Nanobody variants against the RNA polymerase subunit Rpo6

The target was DNA-directed RNA polymerase subunit Rpo6 from Thermoprotei, with the sequence: MKESEVISFIKKLPVRVGPPRLTRYEKARIVAARALQLSLGALPLIDISNLPKDPTEIAKEELRRGVLPITLVRIKPSGEKELVPVNKLLELEKKLFGRIEI

The starting binder was a nanobody (VHH), with the sequence: QVQLVETGGGLVQPGGSLRLSCTASGFTLSDGEMHWVRQAPGKGLEWLSGIDLEEGDTFYADSVKGRFTISRDNAKNTLYLQMNSLQPDDTAVYFCAKDVFLSGIELKYYWGQGTQVTVSS

Predicted structure:
């Protein structure tokens, strides 16, 4: 994505409260929540045949691959909630900072 | 009570510099992230910079990279934004923000009242 397209994209973001990326703390909470679901019997959303059987490691890979249908809640100063799709923030992080770190 | 108070704004000529301060109370600068965000007259919010308070990693929007520097002083419980090479389109109210997790993946941002920065001749 060209620099001018990145700037235009940032200004058009539905994400107005926080950064155009998942923070390390948001990532940790998403992984923990998903790992709990997996340990309770939820089906993985990816092929895990070549992955460790650890629910935390599976959840990290699901997040990295952008397959989690999870929406973050970020609360605006007014008290109004902003619903931000996790996969949108992953896309922005890769485009703006060059990589996704999980 | 979490509170953030921004100071250091003012009138500056194009090409000038300012350092903004954000003094925190009700929490310490030990974990989570803090950010600088601005709102130009009649415009939406623009995220500028962030810092991971635990690991110290810093992040910048391309529009300010190389001109603005985020930093903190934990002993003074204060976040800073050093702004250099200011131009008229940097004119805005500048806010600092702190994330606080409520539950699960629900996150609340606390903001200060902001400080006005005006760049004009």
């Amino acid at each position: 994505m060209k620099e001018s397209e990145v700037i235009s994209f940032i200004k058009k973001l539905p994400v107005r409260v926080g950064p155009p990326r998942l923070t390390r703390y948001e990532k940790a909470r998403i992984v923990a929540a998903r790992a709990l679901q997996l340990s309770l019997g939820a089906l993985p959303l990816i092929d895990i045949s070549n992955l460790p059987k650890d629910p935390t490691e599976i959840a990290k890979e699901e997040l990295r691959r952008g397959v989690l249908p999870i929406t973050l809640v970020r609360i605006k100063p007014s008290g109004e909630k902003e619903l931000v799709p996790v996969n949108k923030l992953l896309e922005l992080e890769k485009k703006l900072f060059g990589r996704i770190e999980i | 009570q979490v509170q953030l108070v921004e100071t250091g704004g003012g009138l500056v000529q194009p090409g000038g510099s300012l350092r903004l301060s954000c003094t925190a109370s009700g929490f310490t600068l030990s974990d989570g992230e803090m950010h600088w965000v601005r709102q130009a007259p009649g415009k939406g919010l623009e995220w500028l910079s962030g810092i991971d308070l635990e690991e110290g990693d810093t992040f910048y929007a391309d529009s300010v990279k190389g001109r603005f520097t985020i930093s903190r002083d934990n002993a003074k419980n204060t976040l800073y934004l050093q702004m250099n090479s200011l131009q008229p389109d940097d004119t805005a109210v500048y806010f600092c923000a702190k994330d606080v997790f409520l539950s699960g993946i629900e996150l609340k941002y606390y903001w200060g009242q902001g400080t006005q920065v005006t760049v004009s001749s």

The site on Rpo6 comprised a loop from Arg16 to Thr23, the following helix with Arg24, Tyr25 and Arg29, and a strand region from Thr71 to Lys81. The nanobody's CDR1 and CDR2 met the loop and the start of the helix, while CDR3 reached from the helix along the strand. Residues are numbered sequentially along each chain, without an antibody numbering scheme. All structures were computed, and the effects on binding were estimated from them without any laboratory test. Each round was compared with the working design, the highest-ranked variant up to that point.

Round 1 made the change Glu54Val in CDR2 of the starting design, where the glutamate formed a salt bridge with target Arg24 and a hydrogen bond to target Tyr25. The variant was inferior by the score and was dropped. It could not be placed reliably on the target, but valine can make neither polar interaction, which probably accounted for the loss.

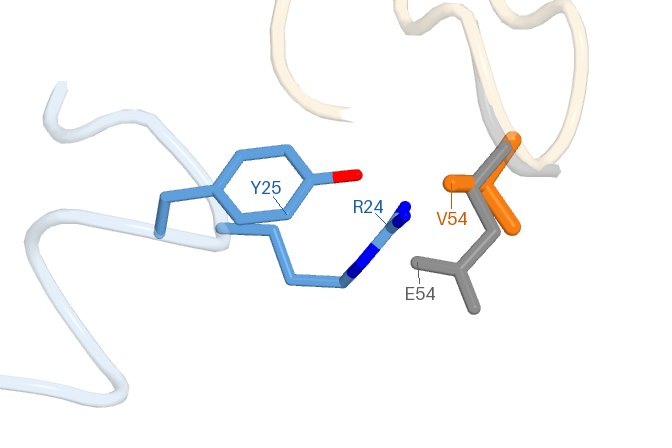
Glu54Val is shown with the old side chain in gray, the new one in orange, and target Arg24 and Tyr25 in blue. Here and below, any dashes link polar atoms that lie close in one sampled model; only those that persist from model to model count as bonds in the text.

Round 2 tried Glu33Asp in CDR1. Binder Glu33 paired with the charge of target Arg21 and lay against target Thr23 and Tyr25. The modelled interface deteriorated, and Glu33 stayed. Of those partners, aspartate kept only Thr23, and binder Gly32 and Asp52 also lost their hydrogen bonds to Tyr25. The framework contacts shifted too, with binder Leu45 reaching target Lys76 and Pro77. An acid shorter by one carbon apparently could not span the distance to Arg21.

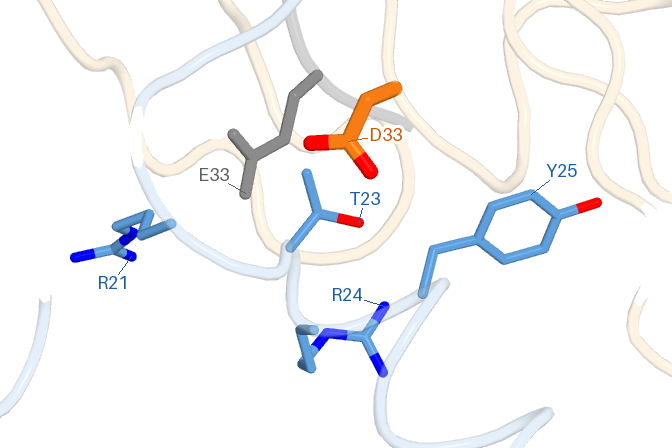
Glu33Asp is shown with target Arg21, Thr23, Arg24 and Tyr25.

In round 3, Glu33Gln replaced the same partner of target Arg21 with a neutral amide of similar length. This variant was far inferior by the score, and its binding geometry was uncertain. Read alongside the aspartate result, it suggested that the position needed both negative charge and reach.

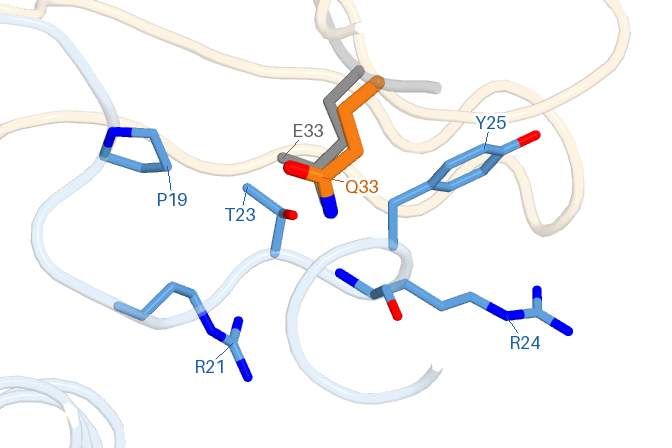
Glu33Gln appears among target Pro19, Arg21, Thr23, Arg24 and Tyr25.

Round 4 added a methyl group in CDR1 with Gly32Ala. The glycine had hydrogen-bonded to target Tyr25 through its backbone. The modelled interface deteriorated sharply, leaving no dependable picture of the new contacts. Glycine fits tight spaces and adopts backbone angles that strain other residues, and either property may have mattered here.

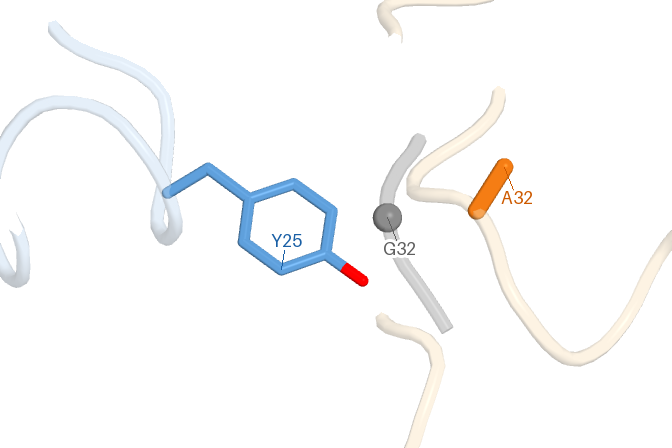
Gly32Ala is shown beside target Tyr25.

Round 5 tested Phe59Arg in CDR2, where the aromatic ring rested against target Arg21. By the score the variant was far inferior, and no trustworthy complex emerged. An aromatic face is a good partner for arginine's flat, charged end, so the change plausibly traded favorable packing for repulsion between positive charges.

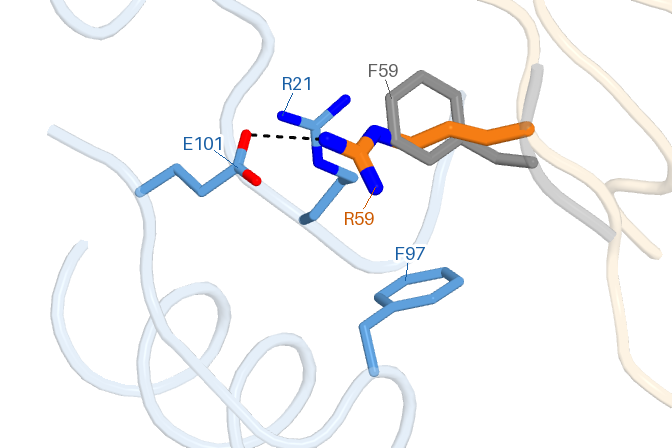
Phe59Arg is drawn with target Arg21, Phe97 and Glu101.

The change in round 6 was Tyr109Asp in CDR3. The tyrosine touched Val17 and Gly18 in the target's loop and Arg74 in its strand. A large deterioration of the modelled interface followed, and the binder's placement became unreliable. A short, charged side chain was probably unable to cover the surface that the ring had bridged.

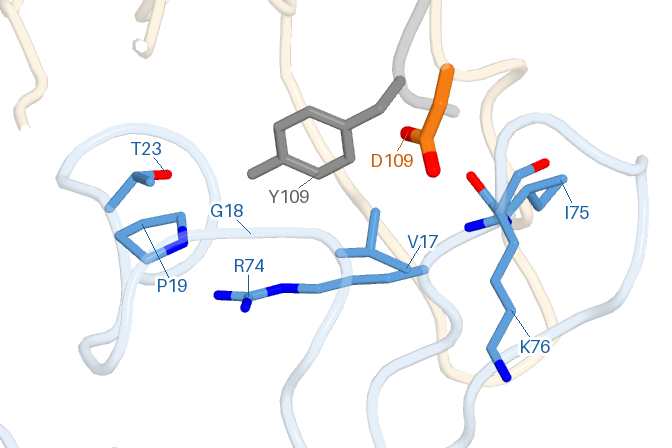
Tyr109Asp is overlaid on the working design's pose, near target Val17, Gly18 and Arg74.

Round 7 introduced Gly32Ile, putting a branched hydrophobic side chain where the binder's backbone bonded to target Tyr25. The result was far inferior to the working design by the score. Its contacts could not be read with confidence, but crowding or backbone strain would fit both this result and that for alanine.

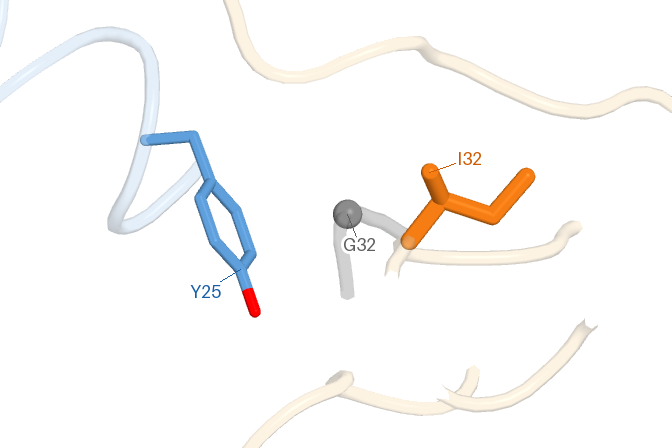
Gly32Ile is overlaid on the working design's pose, next to target Tyr25.

Round 8 made the change Glu106Tyr in CDR3. The glutamate lay across target Val73 and Ile75 and formed a salt bridge with target Lys81. The modelled interface deteriorated, so the glutamate was retained. No clear arrangement was predicted for the variant, and either the lost charge or the bulk of the ring could have been responsible.

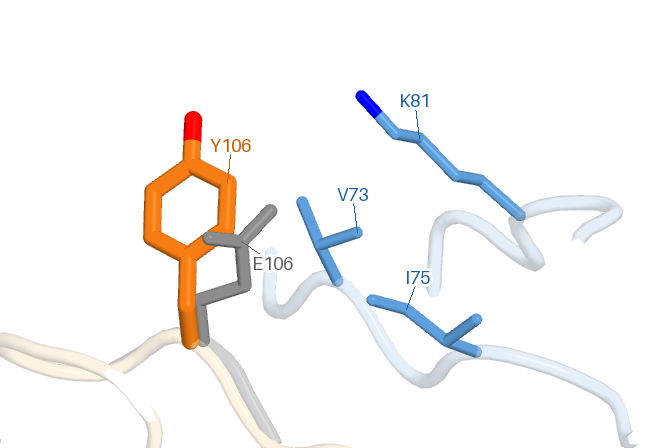
Glu106Tyr is shown with target Val73, Ile75 and Lys81.

In round 9, Gly32Phe placed an aromatic ring at the backbone contact with target Tyr25. The variant proved far inferior by the score and had no well-defined position on the target. Aromatic rings can stack, but any such gain evidently failed to make up for the loss of glycine.

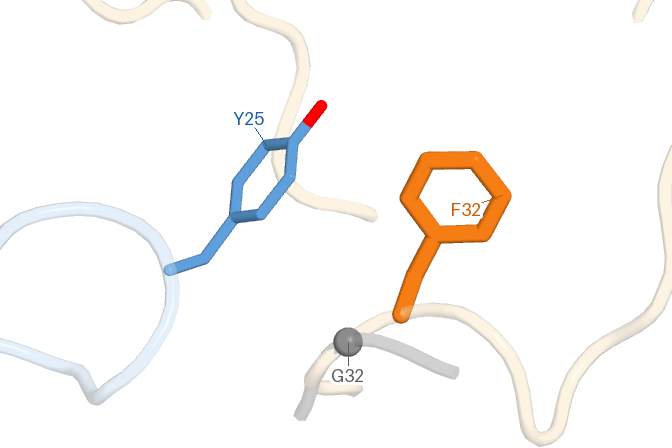
Gly32Phe appears alongside target Tyr25.

Round 10 tried Phe59Ile, exchanging the ring that lay on target Arg21 for an aliphatic side chain. The modelled interface deteriorated greatly, and the new contacts were uncertain. Since isoleucine is also hydrophobic, the result pointed to the size or flat aromatic face of phenylalanine as the useful feature.

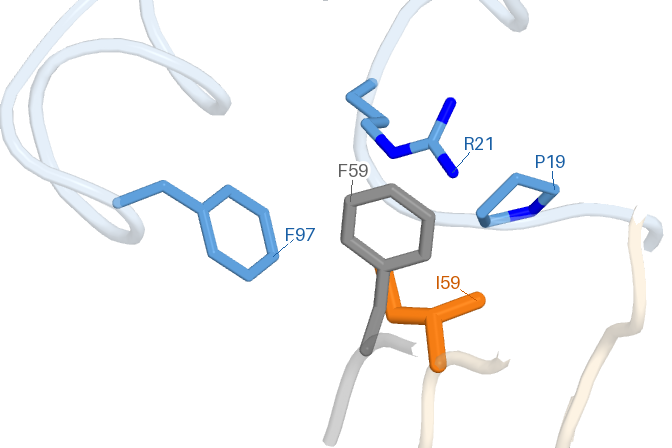
Phe59Ile is drawn with target Pro19, Arg21 and Phe97.

Round 11 tested Gly32Val, a smaller branched residue at the position that hydrogen-bonded to target Tyr25. It was far inferior by the score, with no reliable docked structure. Replacements from alanine to phenylalanine had all fared badly, suggesting that this part of CDR1 had little tolerance for a side chain of any size.

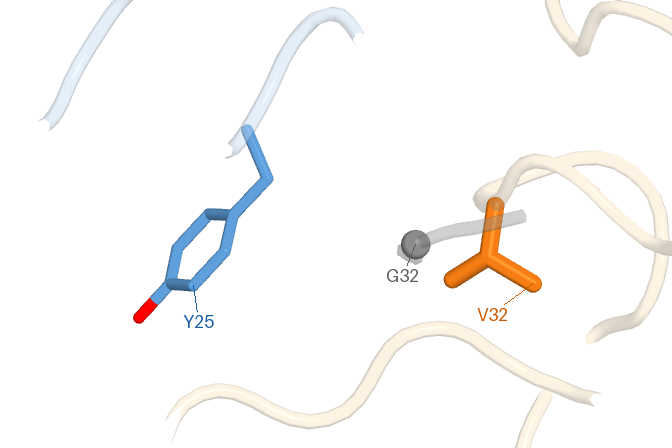
Gly32Val is shown next to target Tyr25.

Round 12 brought Glu33Pro to the residue that contacted target Arg21, Thr23 and Tyr25. The modelled interface deteriorated severely, and the binder could not be positioned with confidence. Proline lacks the charge and reach of glutamate and may also have distorted the backbone beside binder Gly32. The starting sequence remained the working design.

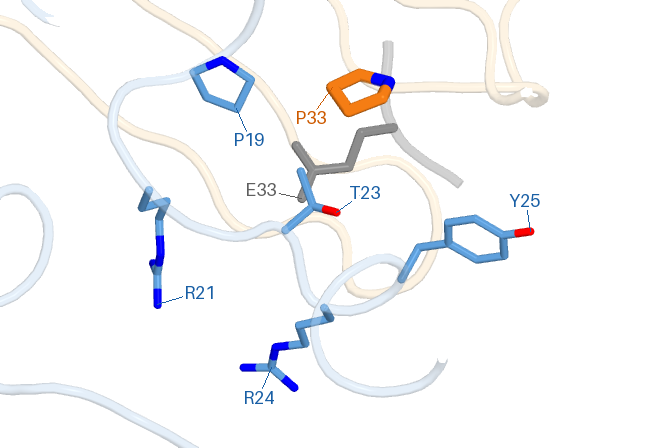
Glu33Pro appears with target Pro19, Arg21, Thr23, Arg24 and Tyr25.

In round 13, Tyr109Val put a compact hydrophobic residue in place of the ring touching target Val17, Gly18 and Arg74. By the score this was far inferior, and the prediction did not settle on a credible complex. Valine carries no charge, so the shortcoming it shared with aspartate was probably the lack of a broad ring.

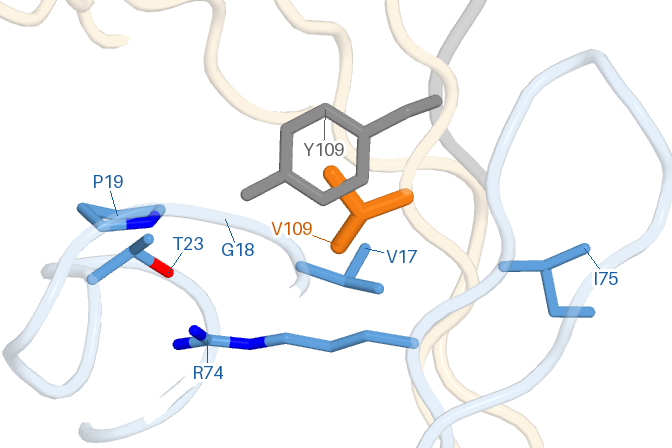
Tyr109Val is shown with target residues including Val17, Gly18 and Arg74.

Round 14 made the change Gly104Val in CDR3, where the glycine backbone hydrogen-bonded to target Arg29. The modelled interface improved, and the variant became the working design. In place of that bond, valine nestled against Arg29 and Ala33 on the target's helix. Neighboring binder Ile105 gained a backbone hydrogen bond with target Val73 while losing contact with target Arg29 and Ile30, and binder Glu106 no longer touched target Ile75. The gain may have come from the new packing together with better pairing along the target's strand, since valine favors an extended backbone.

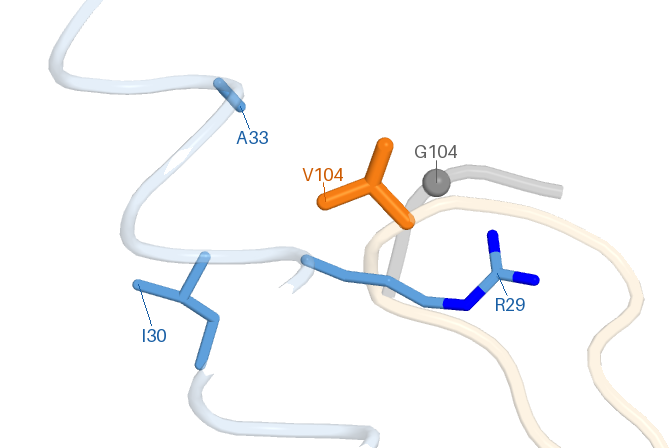
Gly104Val is drawn with target Arg29, Ile30 and Ala33.

Round 15 added Phe101Pro to the design carrying Val104. This CDR3 phenylalanine lay against Tyr25, Glu26 and Arg29 of the target's helix. The variant was far inferior by the score and was set aside. Proline still touched Tyr25 and Arg29 but not Glu26, and binder Gly32 and Asp52 lost their hydrogen bonds to Tyr25, while binder Glu33 lost its packing there. New contacts formed with target Arg24, but binder Asp57 came close to the like charge of target Glu101. The phenylalanine may therefore have helped hold the arrangement around Tyr25 on which the other loops relied.

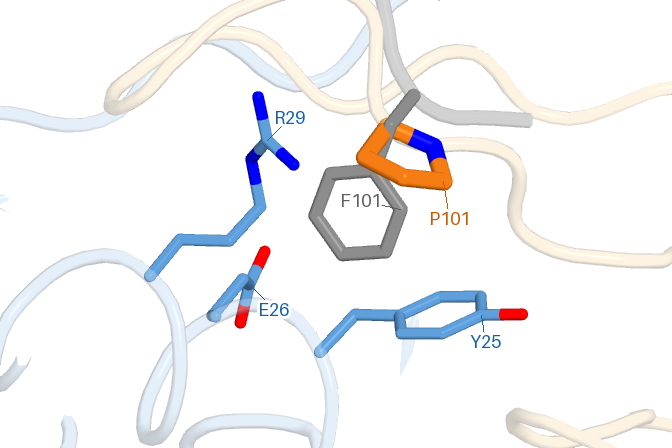
Phe101Pro is shown with target Tyr25, Glu26 and Arg29.

Round 16 tried Tyr109Arg. In the working design, the tyrosine contacted target Val17, Gly18 and Arg74 and also shared a backbone hydrogen bond with target Ile75. The modelled interface deteriorated steeply, and no dependable contacts could be assigned. Length apparently did not substitute for the ring, and a positive charge near Arg74 may have added to the cost.

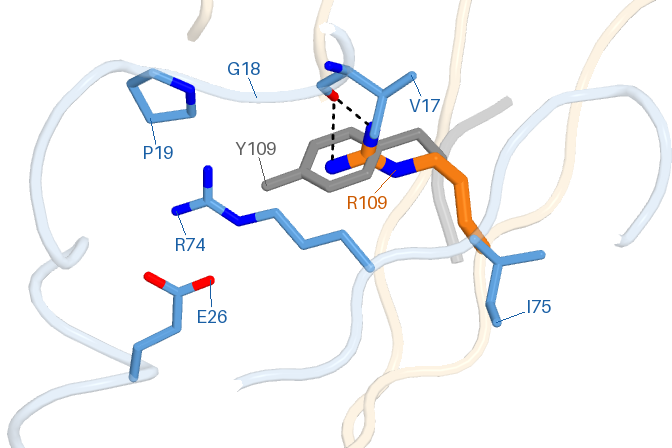
Tyr109Arg appears near target Val17, Gly18, Glu26, Arg74 and Ile75.

In round 17, Phe59Glu set an acid where the binder's ring had met target Arg21. The outcome was far inferior by the score, with the binding mode left unresolved. Although a salt bridge was conceivable, glutamate joined arginine and isoleucine as a poor replacement, which strengthened the inference that aromatic packing mattered here.

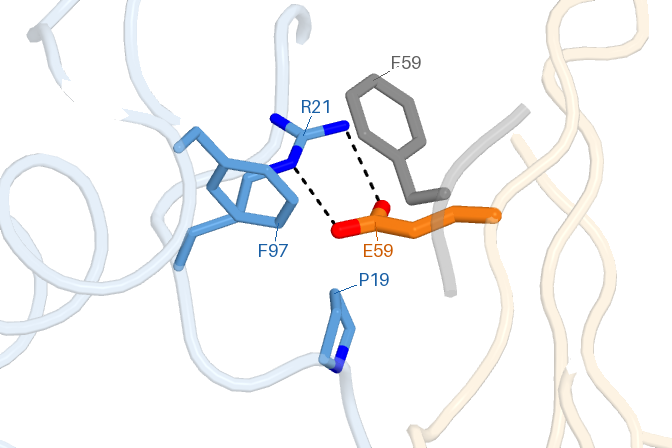
Phe59Glu is drawn with target Pro19, Arg21 and Phe97.

Round 18 tested Leu107Thr in CDR3. The leucine side chain touched target Glu26 and Leu72, and its backbone hydrogen-bonded to the backbone of target Val73 and Ile75. The variant was far superior by the score and became the working design, with Val104 retained. Threonine kept the backbone bonds but gave up the side-chain packing, while binder Phe101 lost contact with target Glu26 and binder Val104 with target Arg29. These losses alone did not explain the gain. Possibly threonine's preference for strands supported the pairing, or a small polar group was easier to accommodate near the charged Glu26.

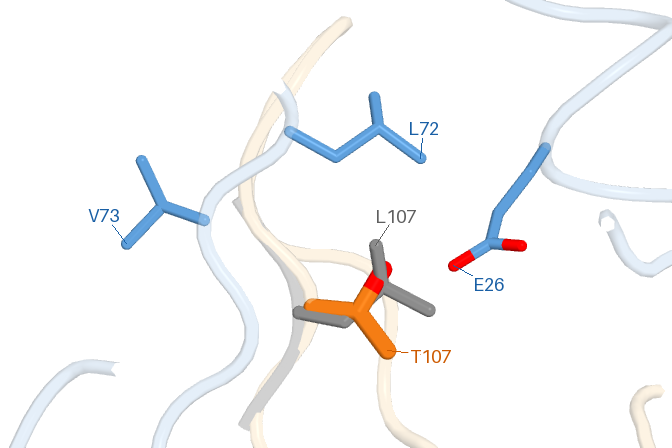
Leu107Thr is shown with target Glu26, Leu72 and Val73.

Round 19 made the change Tyr109Thr, at the residue that still lay against target Val17, Gly18 and Arg74 and paired with the backbone of target Ile75. The modelled interface deteriorated by a wide margin, and tyrosine was kept. The variant's placement was uncertain, but as with aspartate, valine and arginine, removal of the ring was the simplest explanation.

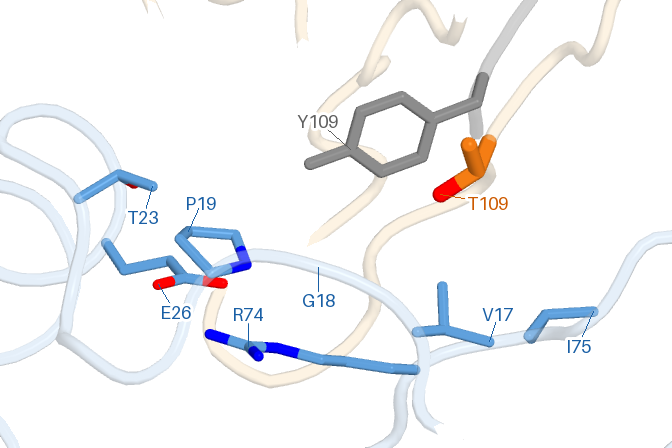
Tyr109Thr appears with target residues including Val17, Gly18, Arg74 and Ile75.

The best design overall carried Gly104Val and Leu107Thr, was far superior to the start by the score, and had the sequence: QVQLVETGGGLVQPGGSLRLSCTASGFTLSDGEMHWVRQAPGKGLEWLSGIDLEEGDTFYADSVKGRFTISRDNAKNTLYLQMNSLQPDDTAVYFCAKDVFLSVIETKYYWGQGTQVTVSS

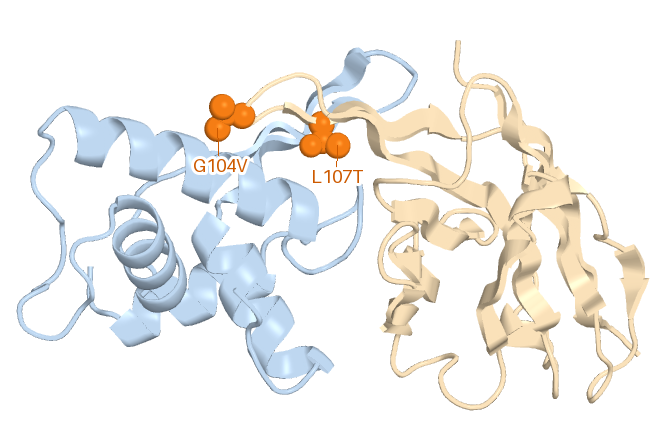
The whole final complex is shown with the target in pale blue, the binder in pale orange, and the side chains from Gly104Val and Leu107Thr as orange spheres.

Overall, the predictions favored a binder that met the target's Arg21 and Arg24 with acids and preserved the hydrogen bonds to its Tyr25. On the binder, that meant glutamate at position 33, where both length and charge seemed to count, and glycine at 32, where every side chain tried was very costly. Binder Asp52, Glu54 and Glu55 formed the acidic cluster at target Arg24, although only Glu54 was varied. Aromatic rings were preferred at binder Phe59 against target Arg21, at binder Phe101 against target Arg29, and at binder Tyr109 between the target's loop and strand.

In CDR3, the predictions favored backbone pairing with target Val73 and Ile75, with a small hydrophobic valine at binder position 104 against target Ala33 and threonine rather than leucine at 107. Glutamate was preferred to tyrosine at 106, though its salt bridge to target Lys81 was absent from the final model. For predicted binding, the changes to avoid were adding bulk at binder position 32, shortening or neutralizing Glu33, removing the acid at 54, and replacing the rings at 59, 101 or 109 with nonaromatic residues.